Substitutions in a minibinder against a Thalassospira GNAT family acetyltransferase

The starting design was a 64-residue minibinder that lay against a GNAT family acetyltransferase from Thalassospira, using two helices and the loop between them. Nothing was tested experimentally, and all structures and changes in binding are model predictions.

Target sequence: MTTTPQTNQTPAPAANPKSAPRTATLEDIPALTQLWQDTGLYRPYNPPAWDVRFAIEATDATLFVWEDNSNNIIGSVMAGHDGHRGWVYYLAVAPSVQKSGLGRKLMDIGEGWLRDQGVWRMQLMVRSENSRTQDFYRHLGYRALDVTVMQKDIDTPPIERPEL

Starting binder sequence: MTKEERAALLIKQGFERLVPIIERILERVKNNPGATGDEKAFALDNIITQIEKFLRYAKRLINS

The predicted pose of the binder on its target:
Amino acid sequence: MTTTPQTNQTPAPAANPKSAPRTATLEDIPALTQLWQDTGLYRPYNPPAWDVRFAIEATDATLFVWEDNSNNIIGSVMAGHDGHRGWVYYLAVAPSVQKSGLGRKLMDIGEGWLRDQGVWRMQLMVRSENSRTQDFYRHLGYRALDVTVMQKDIDTPPIERPEL
Amino acid sequence: MTKEERAALLIKQGFERLVPIIERILERVKNNPGATGDEKAFALDNIITQIEKFLRYAKRLINS
Repeated sequence: MTTTPQTNQTPAPAANPKSAPRTATLEDIPALTQLWQDTGLYRPYNPPAWDVRFAIEATDATLFVWEDNSNNIIGSVMAGHDGHRGWVYYLAVAPSVQKSGLGRKLMDIGEGWLRDQGVWRMQLMVRSENSRTQDFYRHLGYRALDVTVMQKDIDTPPIERPEL
Repeated sequence: MTKEERAALLIKQGFERLVPIIERILERVKNNPGATGDEKAFALDNIITQIEKFLRYAKRLINS
């Protein structure tokens, strides 16, 4: 009995990231949705199209994508501020390039953008049970604060609709 | 204050915030003499994008 499936895939070559990221565009929404699904960041009540459009249009936010040399999106970082503190969401690194240092580079870019905006302190949230992600940020110089995040849904969550 | 006078004030204030942002980006590039062409292009993209966002904001104020 022979092994069955011939995949059309050779072992994935090591992705070769470009030397710099670029600003996302609306055309990136499908690839970002896939990246965020692949990295556990997708939720149906946070439609990627809405979040990407906000980051592109708002003066106080941005979204960067990192491509490999074949123009595949292999990383993302969304940064923003409210005039008081900075924040980061959607830090994602494709599984094929994890442990490559791209996560640090993406955070450096997000921090740099916030610094250009005049922000001197930023914060982010990590679930308390996610020790691996907490260790990643500690190695970048972040420290955990002894605070509780309080959340309230003040309206009905949206549902992603592809043809709004 | 009229609606037009308020819009002009907000545009002026937005421009005043824009200039230091651009200056910080340019200073970052100046302080990285080893920057690749792609890294310099990224910095220029950041400047252009910030200007585009400001213009969009200003246009909405005028058309409101």

On the binder's first helix, I21 rested on target Q117, while R24, I25 and R28 gathered around target D116. Binder T36, in the loop, and D38 hydrogen-bonded to target S19. Along the second helix, F42 nestled among target P21, R22, F64 and I109, and N46 also touched target F64. Binder D45 hydrogen-bonded to target T23, Q50 to target Q117, and K53 to the backbone of target A55, I56, A58 and A61. This design was the first baseline, and each variant was built on and compared with the baseline of the time.

The I21L variant was predicted to bind worse. Isoleucine had leaned on target Q117 from the first helix, whereas with leucine the binder could not be placed reliably. The two side chains are equally large, so the position of the branch may have mattered.

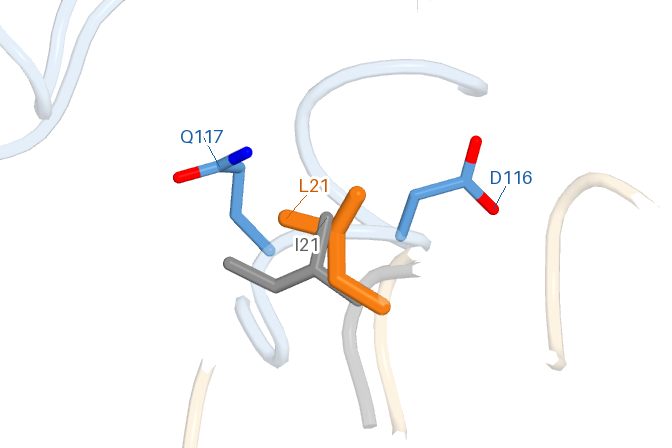
Binder I21L near target D116 and Q117, with the old side chain gray, the new one orange and target residues blue. Dashes in these pictures mark polar contacts in a single prediction; a bond that most other predictions lack is treated as absent in the text.

D45E+N46Q, which lengthened two second-helix side chains, left predicted binding about the same. E45 kept the hydrogen bond to the backbone of target T23 and lay against R22 and T23, but lost the other bond to T23. Q46 only grazed target F64 and W113. Extra reach with the same polar groups brought no evident benefit.

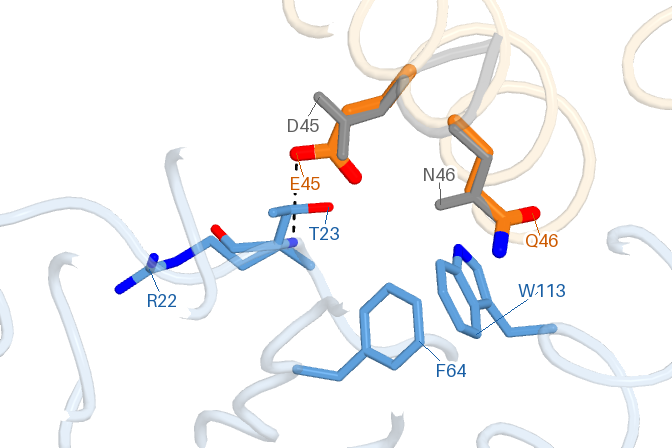
Binder D45E+N46Q beside target R22, T23, F64 and W113.

I21T+Q50S also made little difference to predicted binding. T21 merely brushed target D116 and Q117, and S50 gave up the hydrogen bond to Q117, suggesting that close contact with Q117 was dispensable. Threonine shares isoleucine's branching next to the backbone, which might explain why it was tolerated where leucine was not.

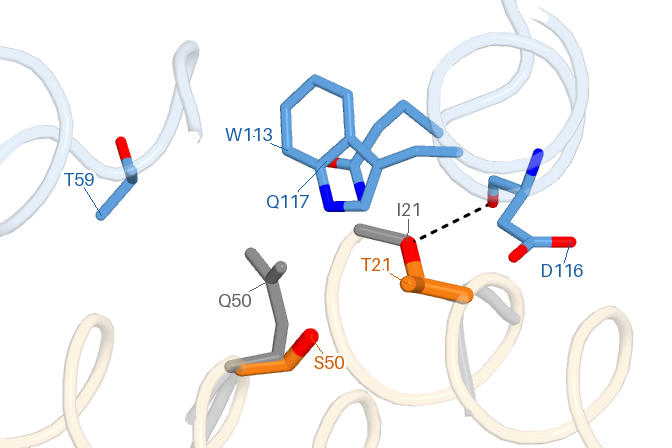
Binder I21T+Q50S with target T59, W113, D116 and Q117.

With G37D, predicted binding was essentially unchanged. Neither residue made lasting contact with the target from this spot early in the second helix, so the added charge had no apparent partner.

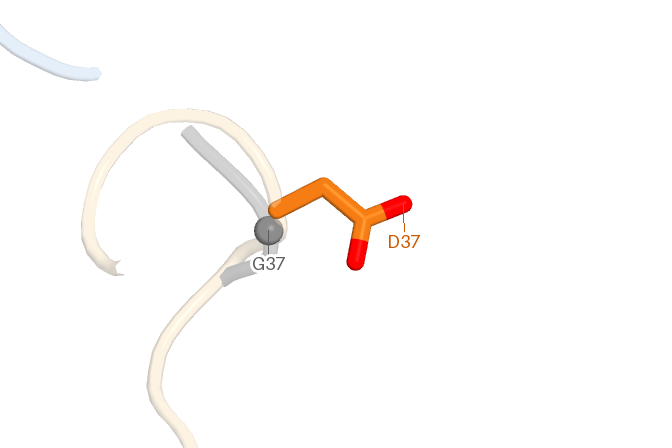
Binder G37D, with no target residue near enough to draw.

R28S+E39Q was predicted to bind worse. Binder R28 had formed a salt bridge with target D116, E39 had only skimmed target S19 and A20, and the variant had no dependable pose. Loss of the charge pair is a plausible cause, but the two substitutions were not separated.

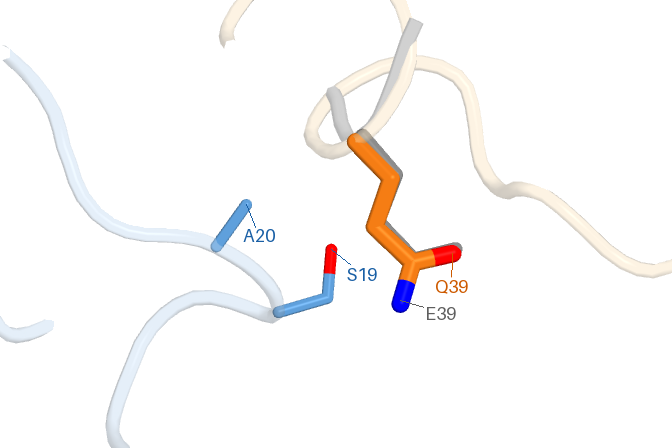
Binder E39Q beside target S19 and A20.

The loop substitution T36A was predicted to bind about as well as the baseline. Alanine lacks a hydroxyl, and the hydrogen bond to target S19 disappeared. That bond seemed to add little, perhaps because binder D38 also engaged S19.

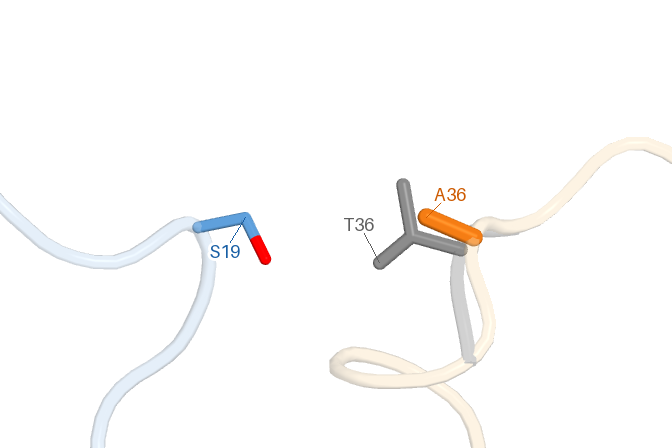
Binder T36A next to target S19.

N46V was predicted to bind better and became the baseline. Valine lay against target F64 as asparagine had, but a nonpolar side chain probably suited the aromatic ring better than an amide. Binder T49 also came to touch target T23, and R56 reached target E57, while K53 lost its bond to the backbone of target I56.

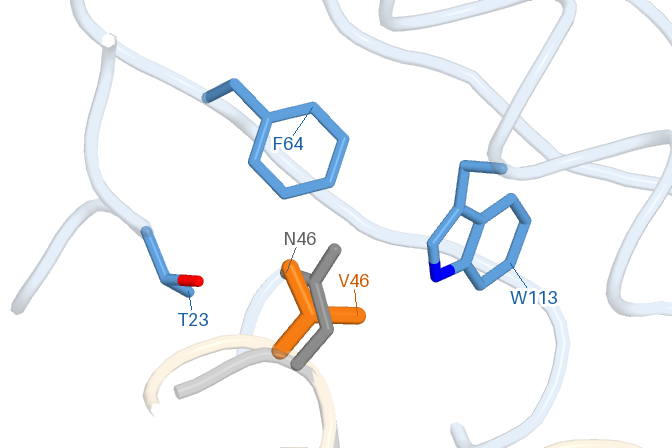
Binder N46V with target T23, F64 and W113.

V46I produced no clear change in predicted binding, so valine stayed. Isoleucine met the same target residue, F64, and its extra carbon found no new partner. Binder R56 slipped away from target E57.

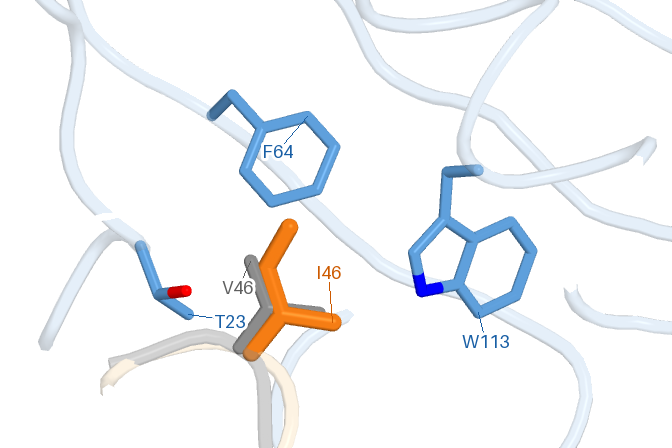
Binder V46I with target T23, F64 and W113.

For F42Y+R56L, the prediction was worse binding. Y42 retained target P21, F64 and I109 but exchanged R22 for A20. L56 still touched target E57, and binder R60 gained a salt bridge to it. A hydroxyl in a largely nonpolar pocket could have been costly, as could removing a positive charge beside E57, and neither was tested alone.

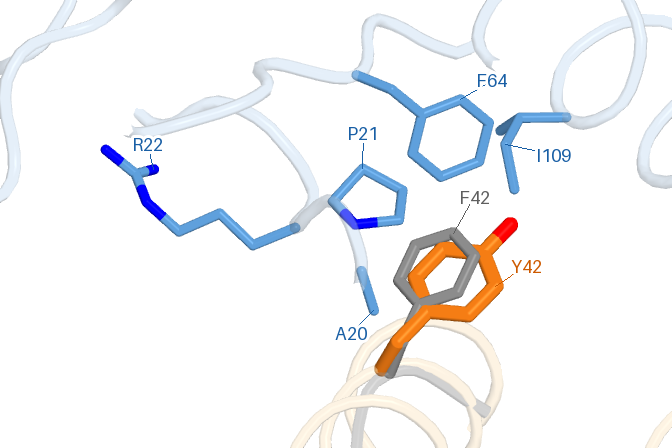
Binder F42Y among target A20, P21, R22, F64 and I109.

D38L left the binding prediction roughly level. Early in the second helix, leucine traded a hydrogen bond to target S19 for contact with target K18, while binder T36 bonded to S19. This edge of the interface appeared to accept either polar or nonpolar contact.

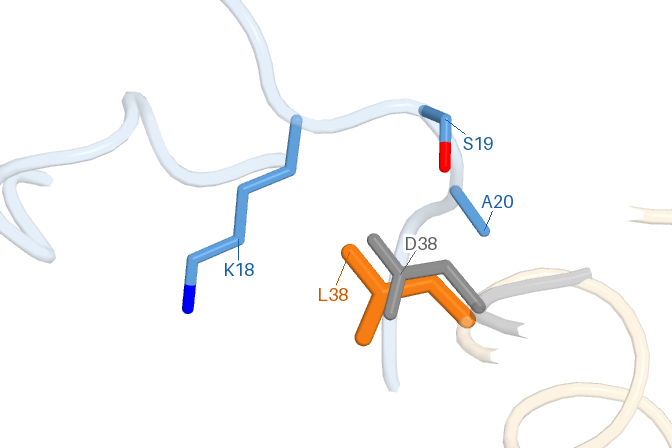
Binder D38L beside target K18, S19 and A20.

V46Y was predicted to bind better and was carried forward. Tyrosine kept the contact with target F64, extended to W113 and hydrogen-bonded to D116. Its ring and hydroxyl seemed well matched to an aromatic patch bordered by an acid. The first helix's contacts also shifted: binder I21 moved from target Q117 to D116, R24 formed a salt bridge with D116, and I25 lost contact.

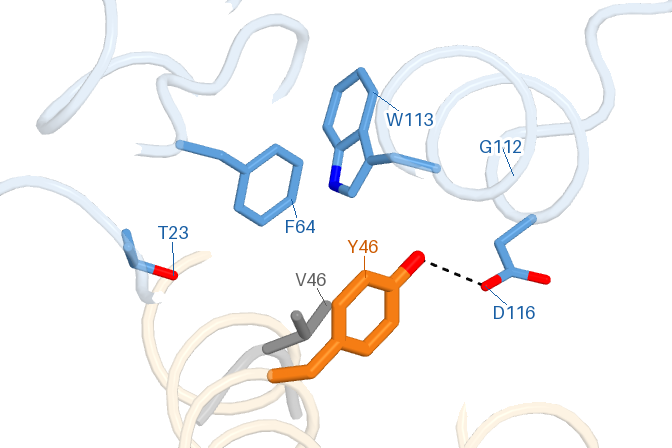
Binder V46Y with target T23, F64, G112, W113 and D116.

F42A+Y46W+K53E was predicted to bind far worse. No reliable pose emerged once these three second-helix anchors had changed together. Alanine removed the ring from the pocket around target F64 and I109, and tryptophan lacked the hydroxyl that had bonded to target D116. Glutamate could not donate hydrogen bonds to the target backbone at A55, I56, A58 and A61 as lysine had. Any of these could have contributed.

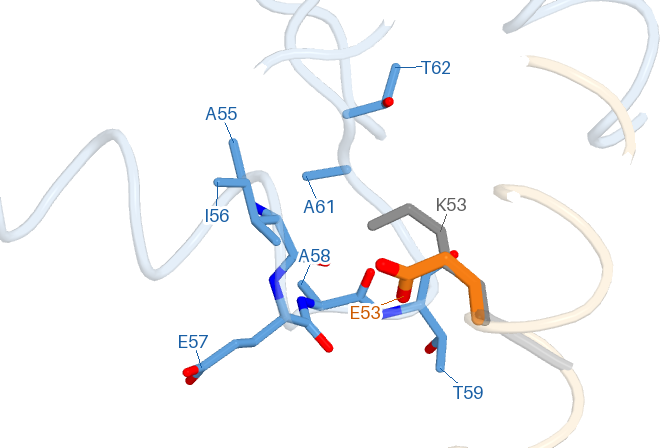
Binder K53E, laid onto the earlier design's pose, with target A55, I56, E57, A58, T59, A61 and T62.

I25V+E52K, with one substitution in each helix, was predicted to bind better and became the baseline. Neither position held the target steadily before or after. Binder D45 gained contact with target T23 and K53 lost contact with target T62, but these small shifts did not explain the gain.

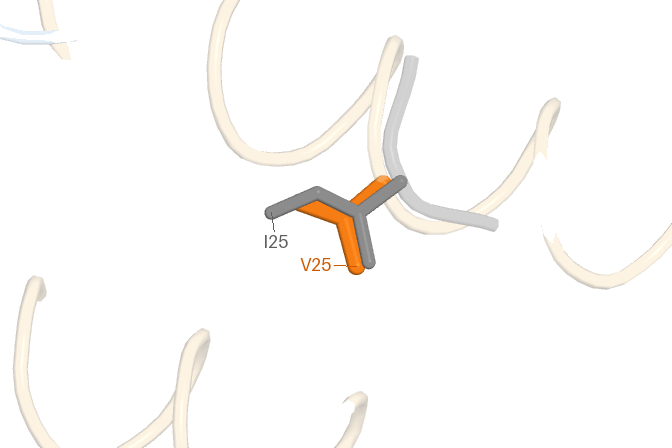
Binder I25V, with no target residue near enough to draw.

R17K+R24A+Q50S was predicted to bind better, and all three substitutions were kept. Position 17 stayed clear of the target, and S50 again surrendered the hydrogen bond to target Q117. A24 gave up the salt bridge to target D116, which binder R28 then took up. One arginine may have sufficed beside that aspartate, although the gain could not be assigned to any single substitution.

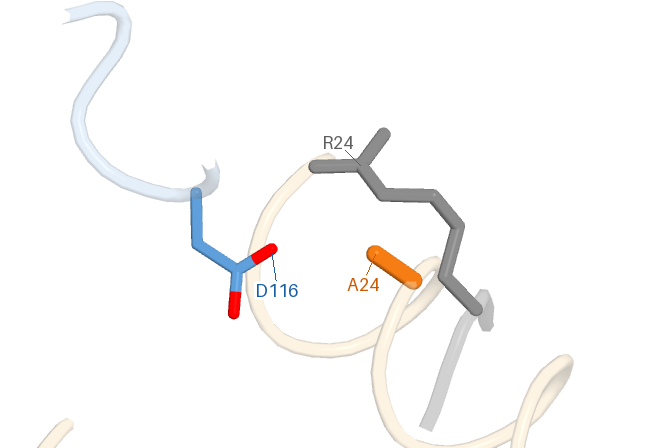
Binder R24A next to target D116.

K59A had no appreciable effect on predicted binding and was not kept. Neither side chain engaged the target from this position late in the second helix. Some contacts lapsed elsewhere, including that of binder Y46 with target F64, without evident cost.

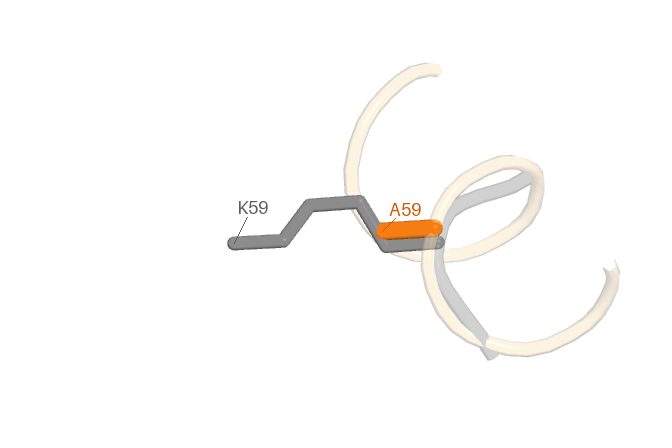
Binder K59A, with no target residue near enough to draw.

The F42W variant was predicted to bind worse. Tryptophan still touched target A20, P21, R22 and I109, but both it and binder Y46 lost contact with target F64. The larger ring was probably too bulky to sit as phenylalanine had.

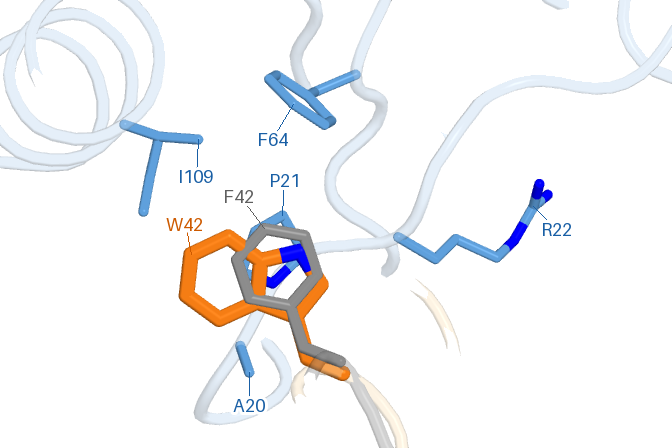
Binder F42W among target A20, P21, R22, F64 and I109.

The best design overall carried R17K+R24A+I25V+N46Y+Q50S+E52K. It was predicted to bind far better than the starting design, and its interface was modelled with confidence.

Final binder sequence: MTKEERAALLIKQGFEKLVPIIEAVLERVKNNPGATGDEKAFALDYIITSIKKFLRYAKRLINS

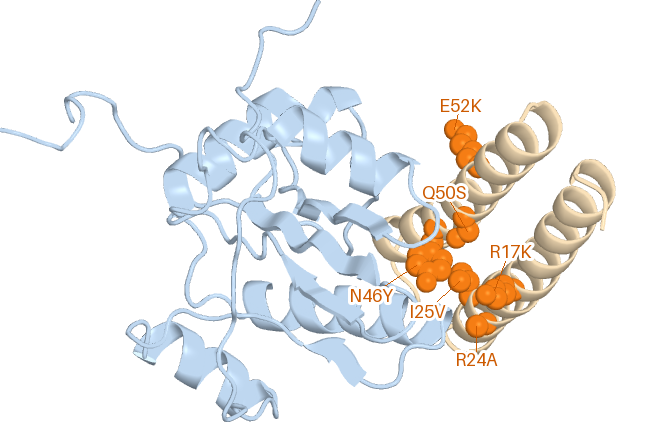
The final complex, with the target pale blue, the binder pale orange and side chains that differ from the start shown as orange spheres.

For this target, the predictions favored an aromatic pair on the binder's second helix: phenylalanine at 42, in the pocket formed by target A20, P21, R22, F64 and I109, and tyrosine at 46, spanning target F64 and W113 and bonding to D116. The favored design surrounded this core with binder I21 and a positive R28 at target D116, D45 bonding to target T23, and K53 donating hydrogen bonds to the backbone of target A55, I56, A58 and A61. The case for R28 and K53 rested on their contacts and on combined substitutions. Binder 36 and 38, near target S19, tolerated nonpolar replacements, and a hydrogen bond to target Q117 was not needed. The predictions argued against leucine at binder 21 and tryptophan at 42 and, less directly, against tyrosine or alanine at 42, removing the charge at 28 or reversing it at 53.